# Shaping a Nanobody Interface Against a Histidine Phosphatase Family Protein

The target is a histidine phosphatase family protein.

Target sequence: MTRIVHLIRHGQSTFNLHYETTGEDPGHIDARLTELGLSQVEEARRRMAEEPVDLVIASPLTRALQTAHGVFGDRDVPVLVTCKHRERLESSCDVGRSPALLGADFPHWSFDHLADPWWHAGELDTRGLPYEPEDVFQERVRHFAEWVDARPETAIAVVGHGTFFRHLTGRWMNNCEVVSVRGPLVGAAETVV

Starting nanobody, the first parent sequence, numbered sequentially along the chain: QVQLVESGGGLVQAGGSLRLSCAASGSLSSISDGGWYRQAPGKQRELVATIYFDDFTLYADSVKGRFTISRDNAKNTVYLQMNSLKPEDTAVYYCRHIDFSGAGFYDYWGQGTQVTVSS

The two are predicted to dock like this:
């Protein structure tokens, strides 16, 4: 059977809302979903309700966890939290929170396997952010695609981020948009670019 | 700062067994993906087995049923049990660890250990 991977970008975050109107980084560390973001998640939940899903893979950034919980929280499907597909660290919202803080907010999932910190750390840019270099990010995207392609599950949902999914598929996704990929993730961006 | 030290290679007759070990000389920041690759003379390095952070394993078709990858997370050590060895398994075997959390993406490789399977 050909595998299907449903890529789901998180709902609108407070960072998304402010950035869209101002063009400026509002300093929202690990930004949460807006009221609109929660409504988008509920719509995605209804859209996904009848889709078979054998595994959910969620980024540990809060906006992705809120989205994964809202879409799949009522379903009897395992959720695997991993930092492999966290957003490229480019802005304040891409800085995460410790596993202990995540566990307090999401007690139904385990974060014991995450480092503290689990997000990119490196040279700070002029804004004071540990900006993730392009080559480091592209290698991380490739390793994520290889890992997913190797898995035995036939229907996987991946809850993640716009820049990450654009580098994976070549396509920019709207908040809570679902893009379904049949066949391998490795090389998907080359075929559509 | 992390260095990988392979052990357990050597010479063995066809049909025999070897167990490779790969210990990290240092601390990894979290549970990592582990793997074994091999390179025969004049060939490209190829995947032998991977064990991912969630204990999912993947094997090359040529070794399925004969090789078993495992790990001990407390020791940051990955093992490759190699049974029913064939002359075609002769290669330098390299341990790999991918630390995909913490301060960045780090792809660590060992120096390699020779496995020679004689007829």

All structures and all judgments of better or worse binding here are computed by a structure prediction model; no assay has measured any of them.

## 1. G102R and G104A

The first candidate carries two mutations in CDR3, G102→R and G104→A, and is computed to be unfavorable. In the parent sequence, the binder's G102 forms a backbone-to-backbone hydrogen bond with the target's P117. R102 loses it and only grazes A121. Position 104 stays at the margin, near H120 and A121, with either residue. Nearby, A103 gains a backbone hydrogen bond to H120, while S101 gives up its packing on W118. A likely reason is bulk: glycine has no side chain, and a long, charged one may not fit so close to the target's loop. The parent sequence stays as it was.

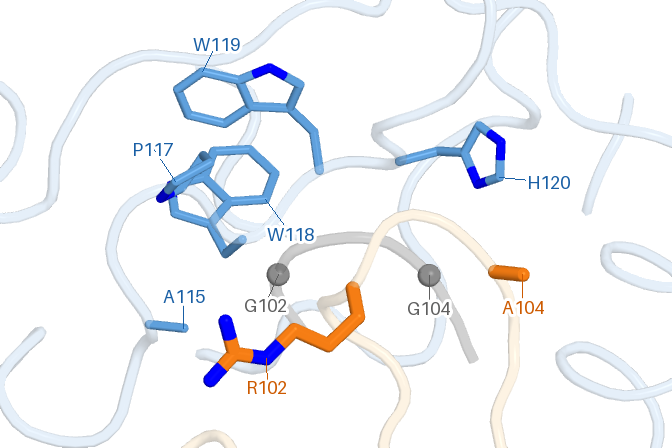
Close-up of G102→R and G104→A beside target residues A115, P117, W118, W119 and H120, with the old side chains gray, the new ones orange and the target blue. In every panel, a dashed line is a polar contact in that particular model; only those that persist from model to model count as bonds in the text.

## 2. D33Y and F105Y

This candidate pairs D33→Y in CDR1 with F105→Y in CDR3. It scores far below the parent sequence, and the model finds no reliable placement for it, so the new contacts cannot be read. What is at stake is clearer. D33 makes a salt bridge with the target's K84, and F105 lies against E139, R140 and H143. Tyrosine at 33 is neutral and cannot keep the salt bridge, which probably contributes to the loss. The share due to position 105 is unknown. Neither mutation is kept.

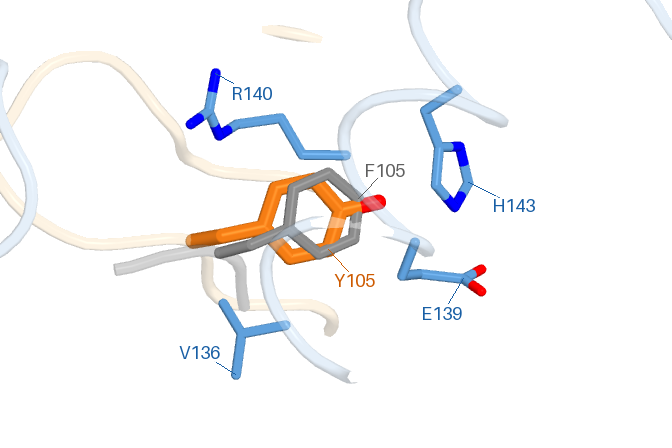
Close-up of F105→Y, laid onto the earlier design's pose, near target residues V136, E139, R140 and H143.

## 3. Y52F and G102M

Here Y52→F in CDR2 joins G102→M in CDR3. The result is a large predicted loss, again without a trustworthy pose. Before the change, Y52 rests on the target's W147, and G102 holds its backbone bond to P117. Phenylalanine keeps the aromatic ring and drops only the hydroxyl, whereas methionine puts a flexible side chain where there was none. The second change looks the more disruptive, but the pair alone cannot prove it. The parent sequence is unchanged.

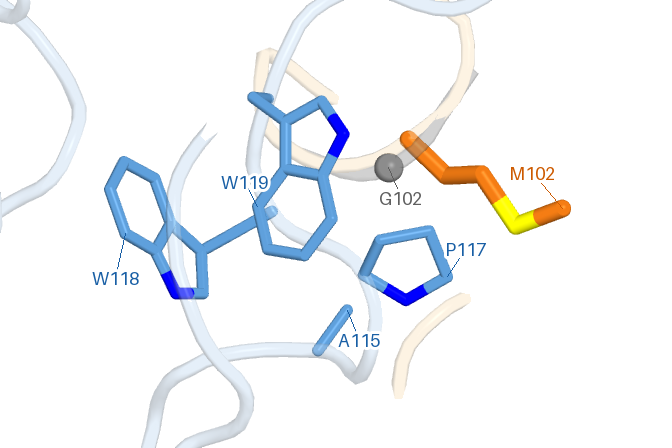
Close-up of G102→M near target residues A115, P117, W118 and W119.

## 4. F56T and A103S

F56→T in CDR2 and A103→S in CDR3 come together in this candidate, which is computed to be favorable. F56 had packed on the target's A150, R151 and P152. T56 covers less surface, staying on R151, but adds a hydrogen bond to it. S103 remains peripheral, shifting from H120 and A121 toward P117, W119 and A121. The neighboring D54 trades L80 for W147. Threonine's polar group may suit the charged R151 better than a purely greasy ring does, though the two mutations are not separated. Both are carried forward into a new parent sequence.

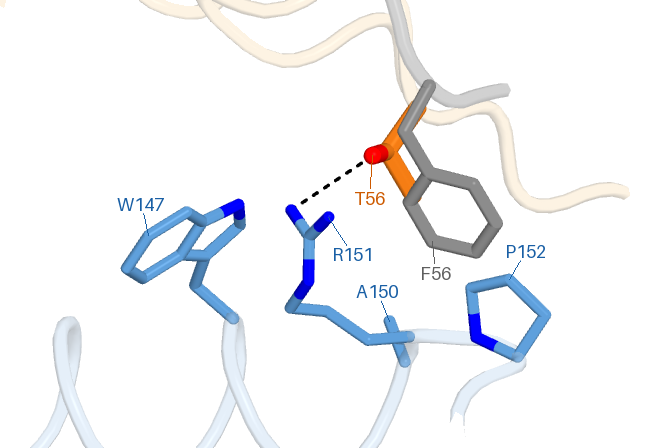
Close-up of F56→T near target residues W147, A150, R151 and P152.

## 5. I31F and Y52F

The next candidate changes I31→F in CDR1 and Y52→F in CDR2, the latter now with a different partner. It scores above the parent sequence. F31 keeps the packing of I31 on the target's H113 and L114 and extends it to A115. Position 52 stays on W147, exchanging A150 for E146. Around them, D33 gains a hydrogen bond to H143 and R96 a salt bridge with E139, while T56 loses its hydrogen bond to R151 but now packs on W147. The wider aromatic surface at 31 may help, but credit cannot be divided within the pair. Both mutations join the parent sequence.

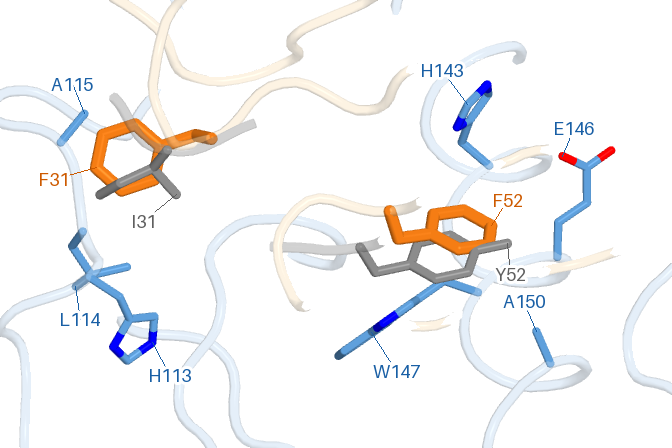
Close-up of I31→F and Y52→F near target residues H113, L114, A115, H143, E146, W147 and A150.

## 6. R96K and S101Y

Two CDR3 mutations, R96→K and S101→Y, give a predicted loss. In the parent sequence R96 forms a salt bridge with the target's E139, despite having the like-charged R142 close by. K96 is also positive, yet it settles on no target residue. Y101 does gain ground, packing on A115 and W118 where S101 had only brushed the surface, but F31 lets go of A115. The added aromatic contact probably does not repay the lost salt bridge. R96 and S101 therefore remain.

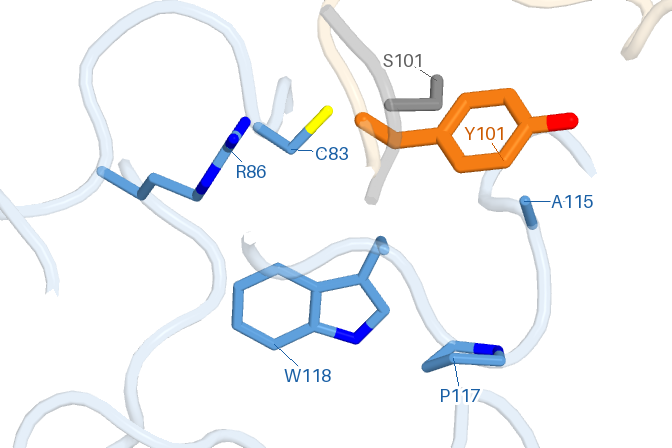
Close-up of S101→Y near target residues C83, R86, A115, P117 and W118.

## 7. T57I and G102F

With T57→I in CDR2 and G102→F in CDR3, the candidate is computed to be unfavorable. Position 57 hardly matters to the contacts: either residue sits loosely near the target's A150. F102 also finds little, only passing contact with A115 and P117. The larger shift is next door, where F100 loses its backbone hydrogen bond to R86 and its packing on E139 and R140, turning to C83 and K84 instead. A bulky ring at 102 may push this neighbor aside. The parent sequence continues without either mutation.

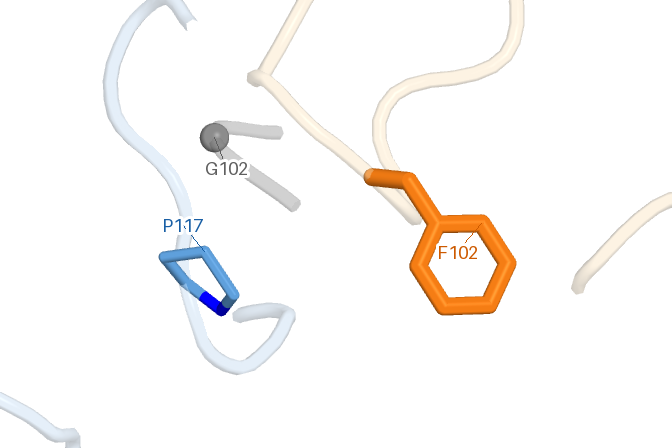
Close-up of G102→F near target residue P117, with the old binder laid onto the new pose.

## 8. D54V and R96E

This candidate replaces a charge in CDR2, D54→V, and reverses one in CDR3, R96→E. It falls far below the parent sequence, and the model offers no dependable pose. D54 had made a salt bridge with the target's R151 as well as a hydrogen bond to W147; R96 had paired with E139. Valine can do neither of D54's jobs, and a glutamate at 96 would face another negative charge. Lost charge pairing is thus a plausible cause, with the two contributions unresolved. Both original residues stay.

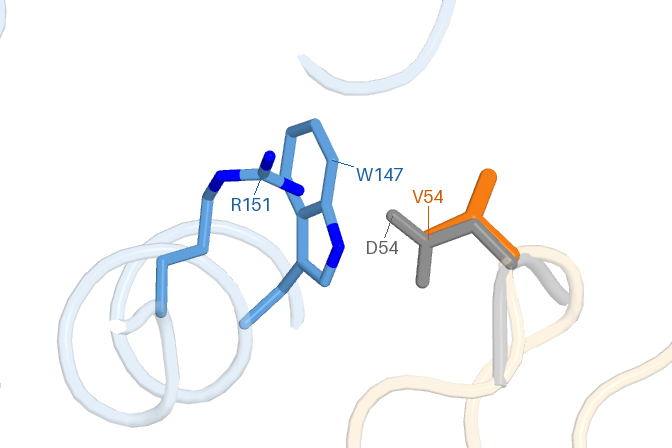
Close-up of D54→V, laid onto the earlier design's pose, near target residues W147 and R151.

## 9. F100K

A single CDR3 mutation, F100→K, is tested here, and it brings a large predicted loss. F100 had packed on the target's E139, R140 and H143, while its backbone hydrogen-bonded to R86. K100 keeps none of this and hovers near C83 and K84. In addition, D107 ends up close to the like-charged E139, and T56 loses its packing on R151. A positive side chain is probably a poor fit in a neighborhood that holds K84, R86 and R140. Because nothing else was changed, the loss belongs to this mutation, and F100 is retained.

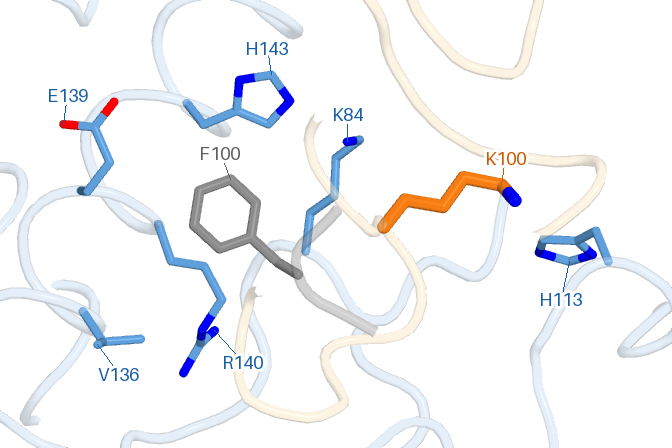
Close-up of F100→K near target residues K84, H113, V136, E139, R140 and H143.

## 10. F53Q and D54N

Neighboring CDR2 residues change in this candidate: F53→Q and D54→N. The pair scores far below the parent sequence and has no reliable modelled pose. F53 had packed on the target's K84 and W147, and D54 had bridged to R151 while also contacting W147. Asparagine is close to aspartate in size but carries no charge, so the salt bridge cannot survive. Glutamine, meanwhile, gives up an aromatic ring. Either change could weaken the predicted interface, and the test does not rank them. The parent sequence holds.

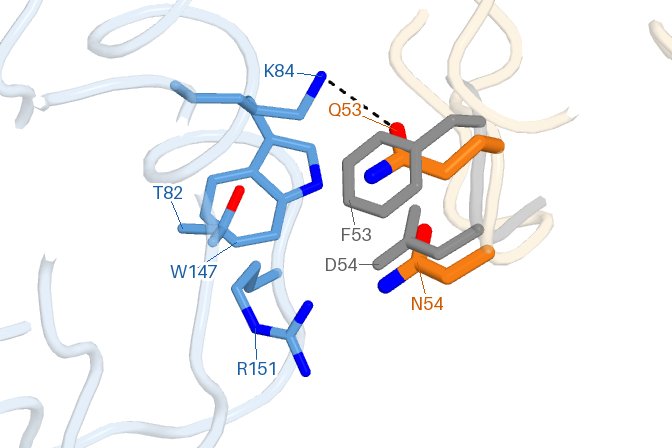
Close-up of F53→Q and D54→N near target residues T82, K84, W147 and R151.

## 11. D54Y and I98T

D54→Y in CDR2 is combined with I98→T in CDR3, and the outcome is computed to be strongly unfavorable, once more with no pose to rely on. Tyrosine brings an aromatic ring toward the target's W147 and R151 but not the negative charge that D54 uses to pair with R151. At 98, isoleucine had packed on H143, and threonine is smaller and more polar. The missing charge is the simplest explanation, since V, N and Y at 54 all lack it, though each arrived with a partner. Neither mutation is adopted.

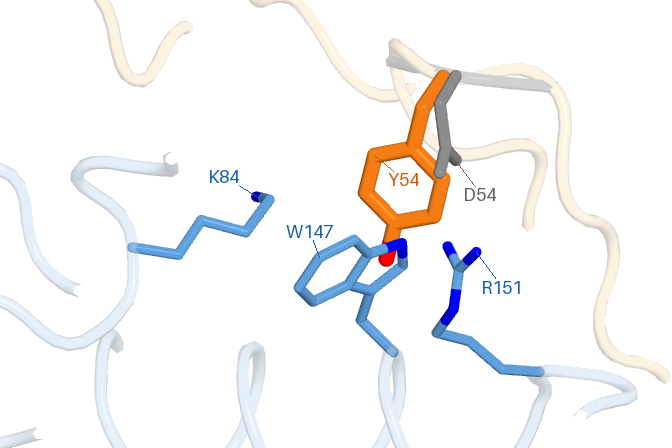
Close-up of D54→Y, laid onto the earlier design's pose, near target residues K84, W147 and R151.

## 12. F52Y and T56F

Both CDR2 mutations, F52→Y and T56→F, restore residues of the starting nanobody within the current parent sequence. The predicted loss is large. Y52 still packs on the target's W147 but leaves E146. F56 regains P152 beside A150 and R151, yet no longer touches W147. Elsewhere, D54 loses its hydrogen bond to W147 and its packing there, and R96 loses its salt bridge with E139. The extra greasy surface at 56 probably cannot make up for those polar contacts. F52 and T56 stay, their separate merits still unmeasured by the model.

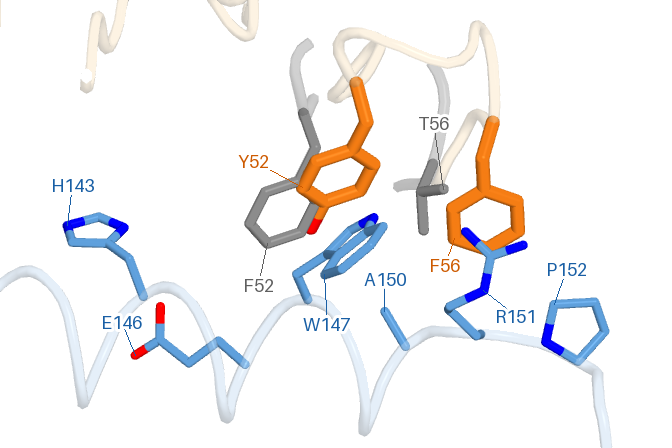
Close-up of F52→Y and T56→F near target residues H143, E146, W147, A150, R151 and P152.

## 13. F105V

This candidate makes one CDR3 mutation, F105→V, and shows a predicted gain. The contacts explain it only in part. F105 had packed on the target's V136, and the smaller V105 has no steady contact at all. The one listed improvement lies elsewhere, in a new backbone-to-backbone hydrogen bond between G102 and A121. Perhaps a less bulky side chain lets the loop settle more easily, but that remains a guess. V105 enters the parent sequence.

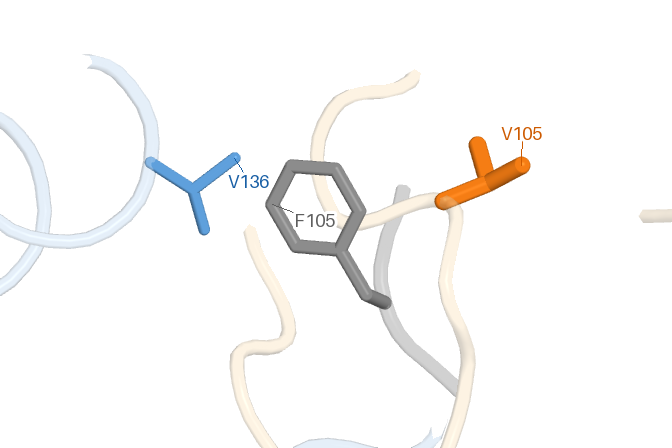
Close-up of F105→V near target residue V136.

## 14. G102T and G104D

CDR3 changes at two glycines, G102→T and G104→D, and the candidate scores below the parent sequence. G102 now has backbone-to-backbone hydrogen bonds with the target's P117, W119 and A121. T102 keeps none of them and merely skirts A121. D104 does better than the glycine it replaces, moving from a glancing contact with A121 to a hydrogen bond with H120. One new polar contact probably does not replace the lost backbone bonds. Both glycines are kept.

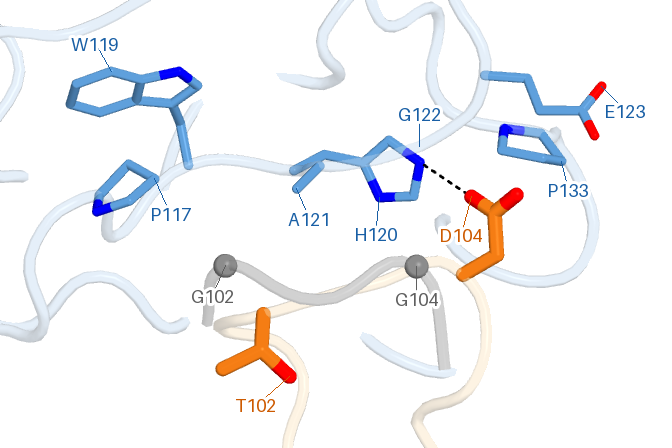
Close-up of G102→T and G104→D near target residues P117, W119, H120, A121, G122, E123 and P133.

## 15. D33T

Only D33→T, in CDR1, is changed here, and the predicted loss is large. The comparison is unusually clean. T33 preserves the hydrogen bond to the target's H143 and the packing on it, and F52 even gains contact with A150. What disappears is the salt bridge with K84. Threonine is polar but uncharged, so the negative charge itself appears to be what this position supplies. D33 remains in the parent sequence.

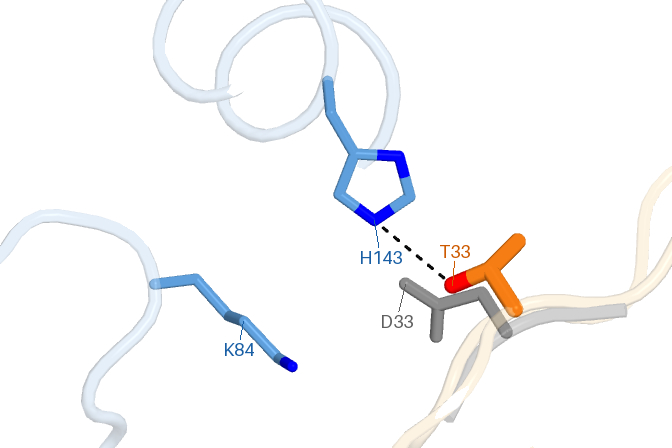
Close-up of D33→T near target residues K84 and H143.

## 16. G102T

G102→T now stands alone, and it scores far below the parent sequence. T102 retains the backbone-to-backbone hydrogen bond with the target's A121 but loses those with P117 and W119. Even a modest side chain seems to disturb the close backbone pairing that glycine permits. Combined with G104→D, the same mutation cost less, so D104 may soften the damage, although its own effect has not been isolated. The glycine stays.

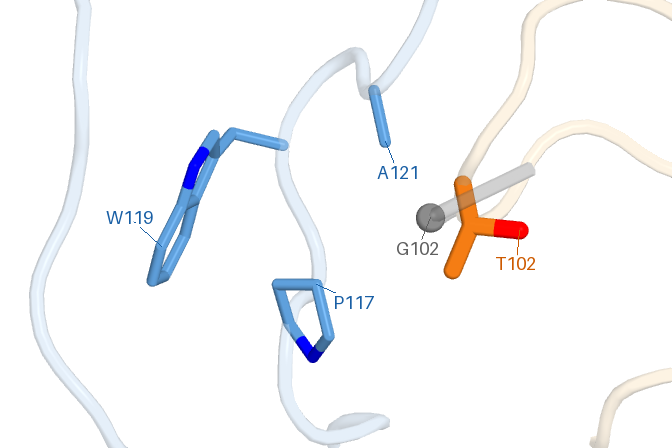
Close-up of G102→T near target residues P117, W119 and A121.

## 17. D55G and G102T

D55→G in CDR2 accompanies G102→T in CDR3, and the candidate is computed to be far worse than the parent sequence. Position 55 has no steady target contact before or after. T102 loses all three backbone bonds and only skims H120 and A121, while S103 gains a backbone bond to A121 and packs on it. The harm already seen with G102→T alone is enough to account for the result; whether D55→G adds to it cannot be told. Neither mutation is taken up.

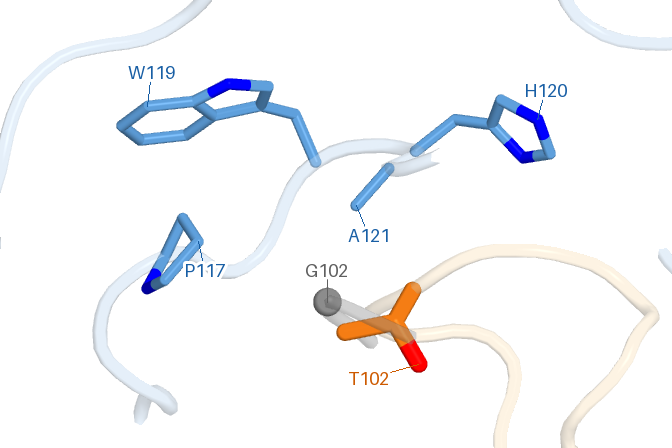
Close-up of G102→T, from the candidate that also carries D55→G, near target residues P117, W119, H120 and A121.

## The best design

The best design is the parent sequence established by F105→V. It carries I31→F, Y52→F, F56→T, A103→S and F105→V, and shows a large predicted gain over the starting nanobody. The model's confidence in its interface is moderate.

Best nanobody sequence: QVQLVESGGGLVQAGGSLRLSCAASGSLSSFSDGGWYRQAPGKQRELVATIFFDDTTLYADSVKGRFTISRDNAKNTVYLQMNSLKPEDTAVYYCRHIDFSGSGVYDYWGQGTQVTVSS

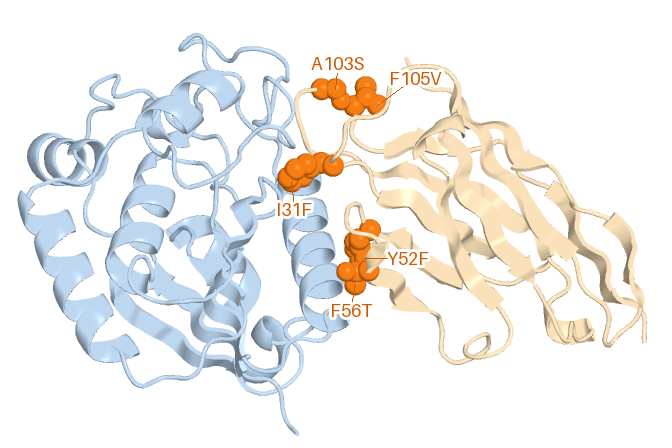
The whole final complex, with the target pale blue, the binder pale orange, and the side chains that differ from the start (F31, F52, T56, S103 and V105) as orange spheres.

## What this target wants from a binder

The predictions favor a binder that matches the target's charges and lays aromatic rings between them. Position 33 needs a negative side chain for K84; the single change to threonine shows this most clearly. Position 54 also appears to need a negative charge, for R151, and position 96 an arginine for E139, though every test at these two came in a pair.

Aromatic residues suit position 100, where lysine alone is costly, and probably position 53, beside K84 and W147. Phenylalanine is favored at 31 and 52, and threonine at 56, but only from combined changes. An isoleucine at 98, packed on H143, is worth keeping, with the same doubt.

Position 102 should stay glycine. Arginine, methionine, phenylalanine and threonine all accompany predicted losses, and threonine does so on its own. At 105, valine is favored over phenylalanine even though it touches nothing steadily, a reminder that more contact is not always better.

The changes to avoid are those that remove or reverse the charges at 33, 54 and 96, put a positive charge at 100, or add any side chain at 102.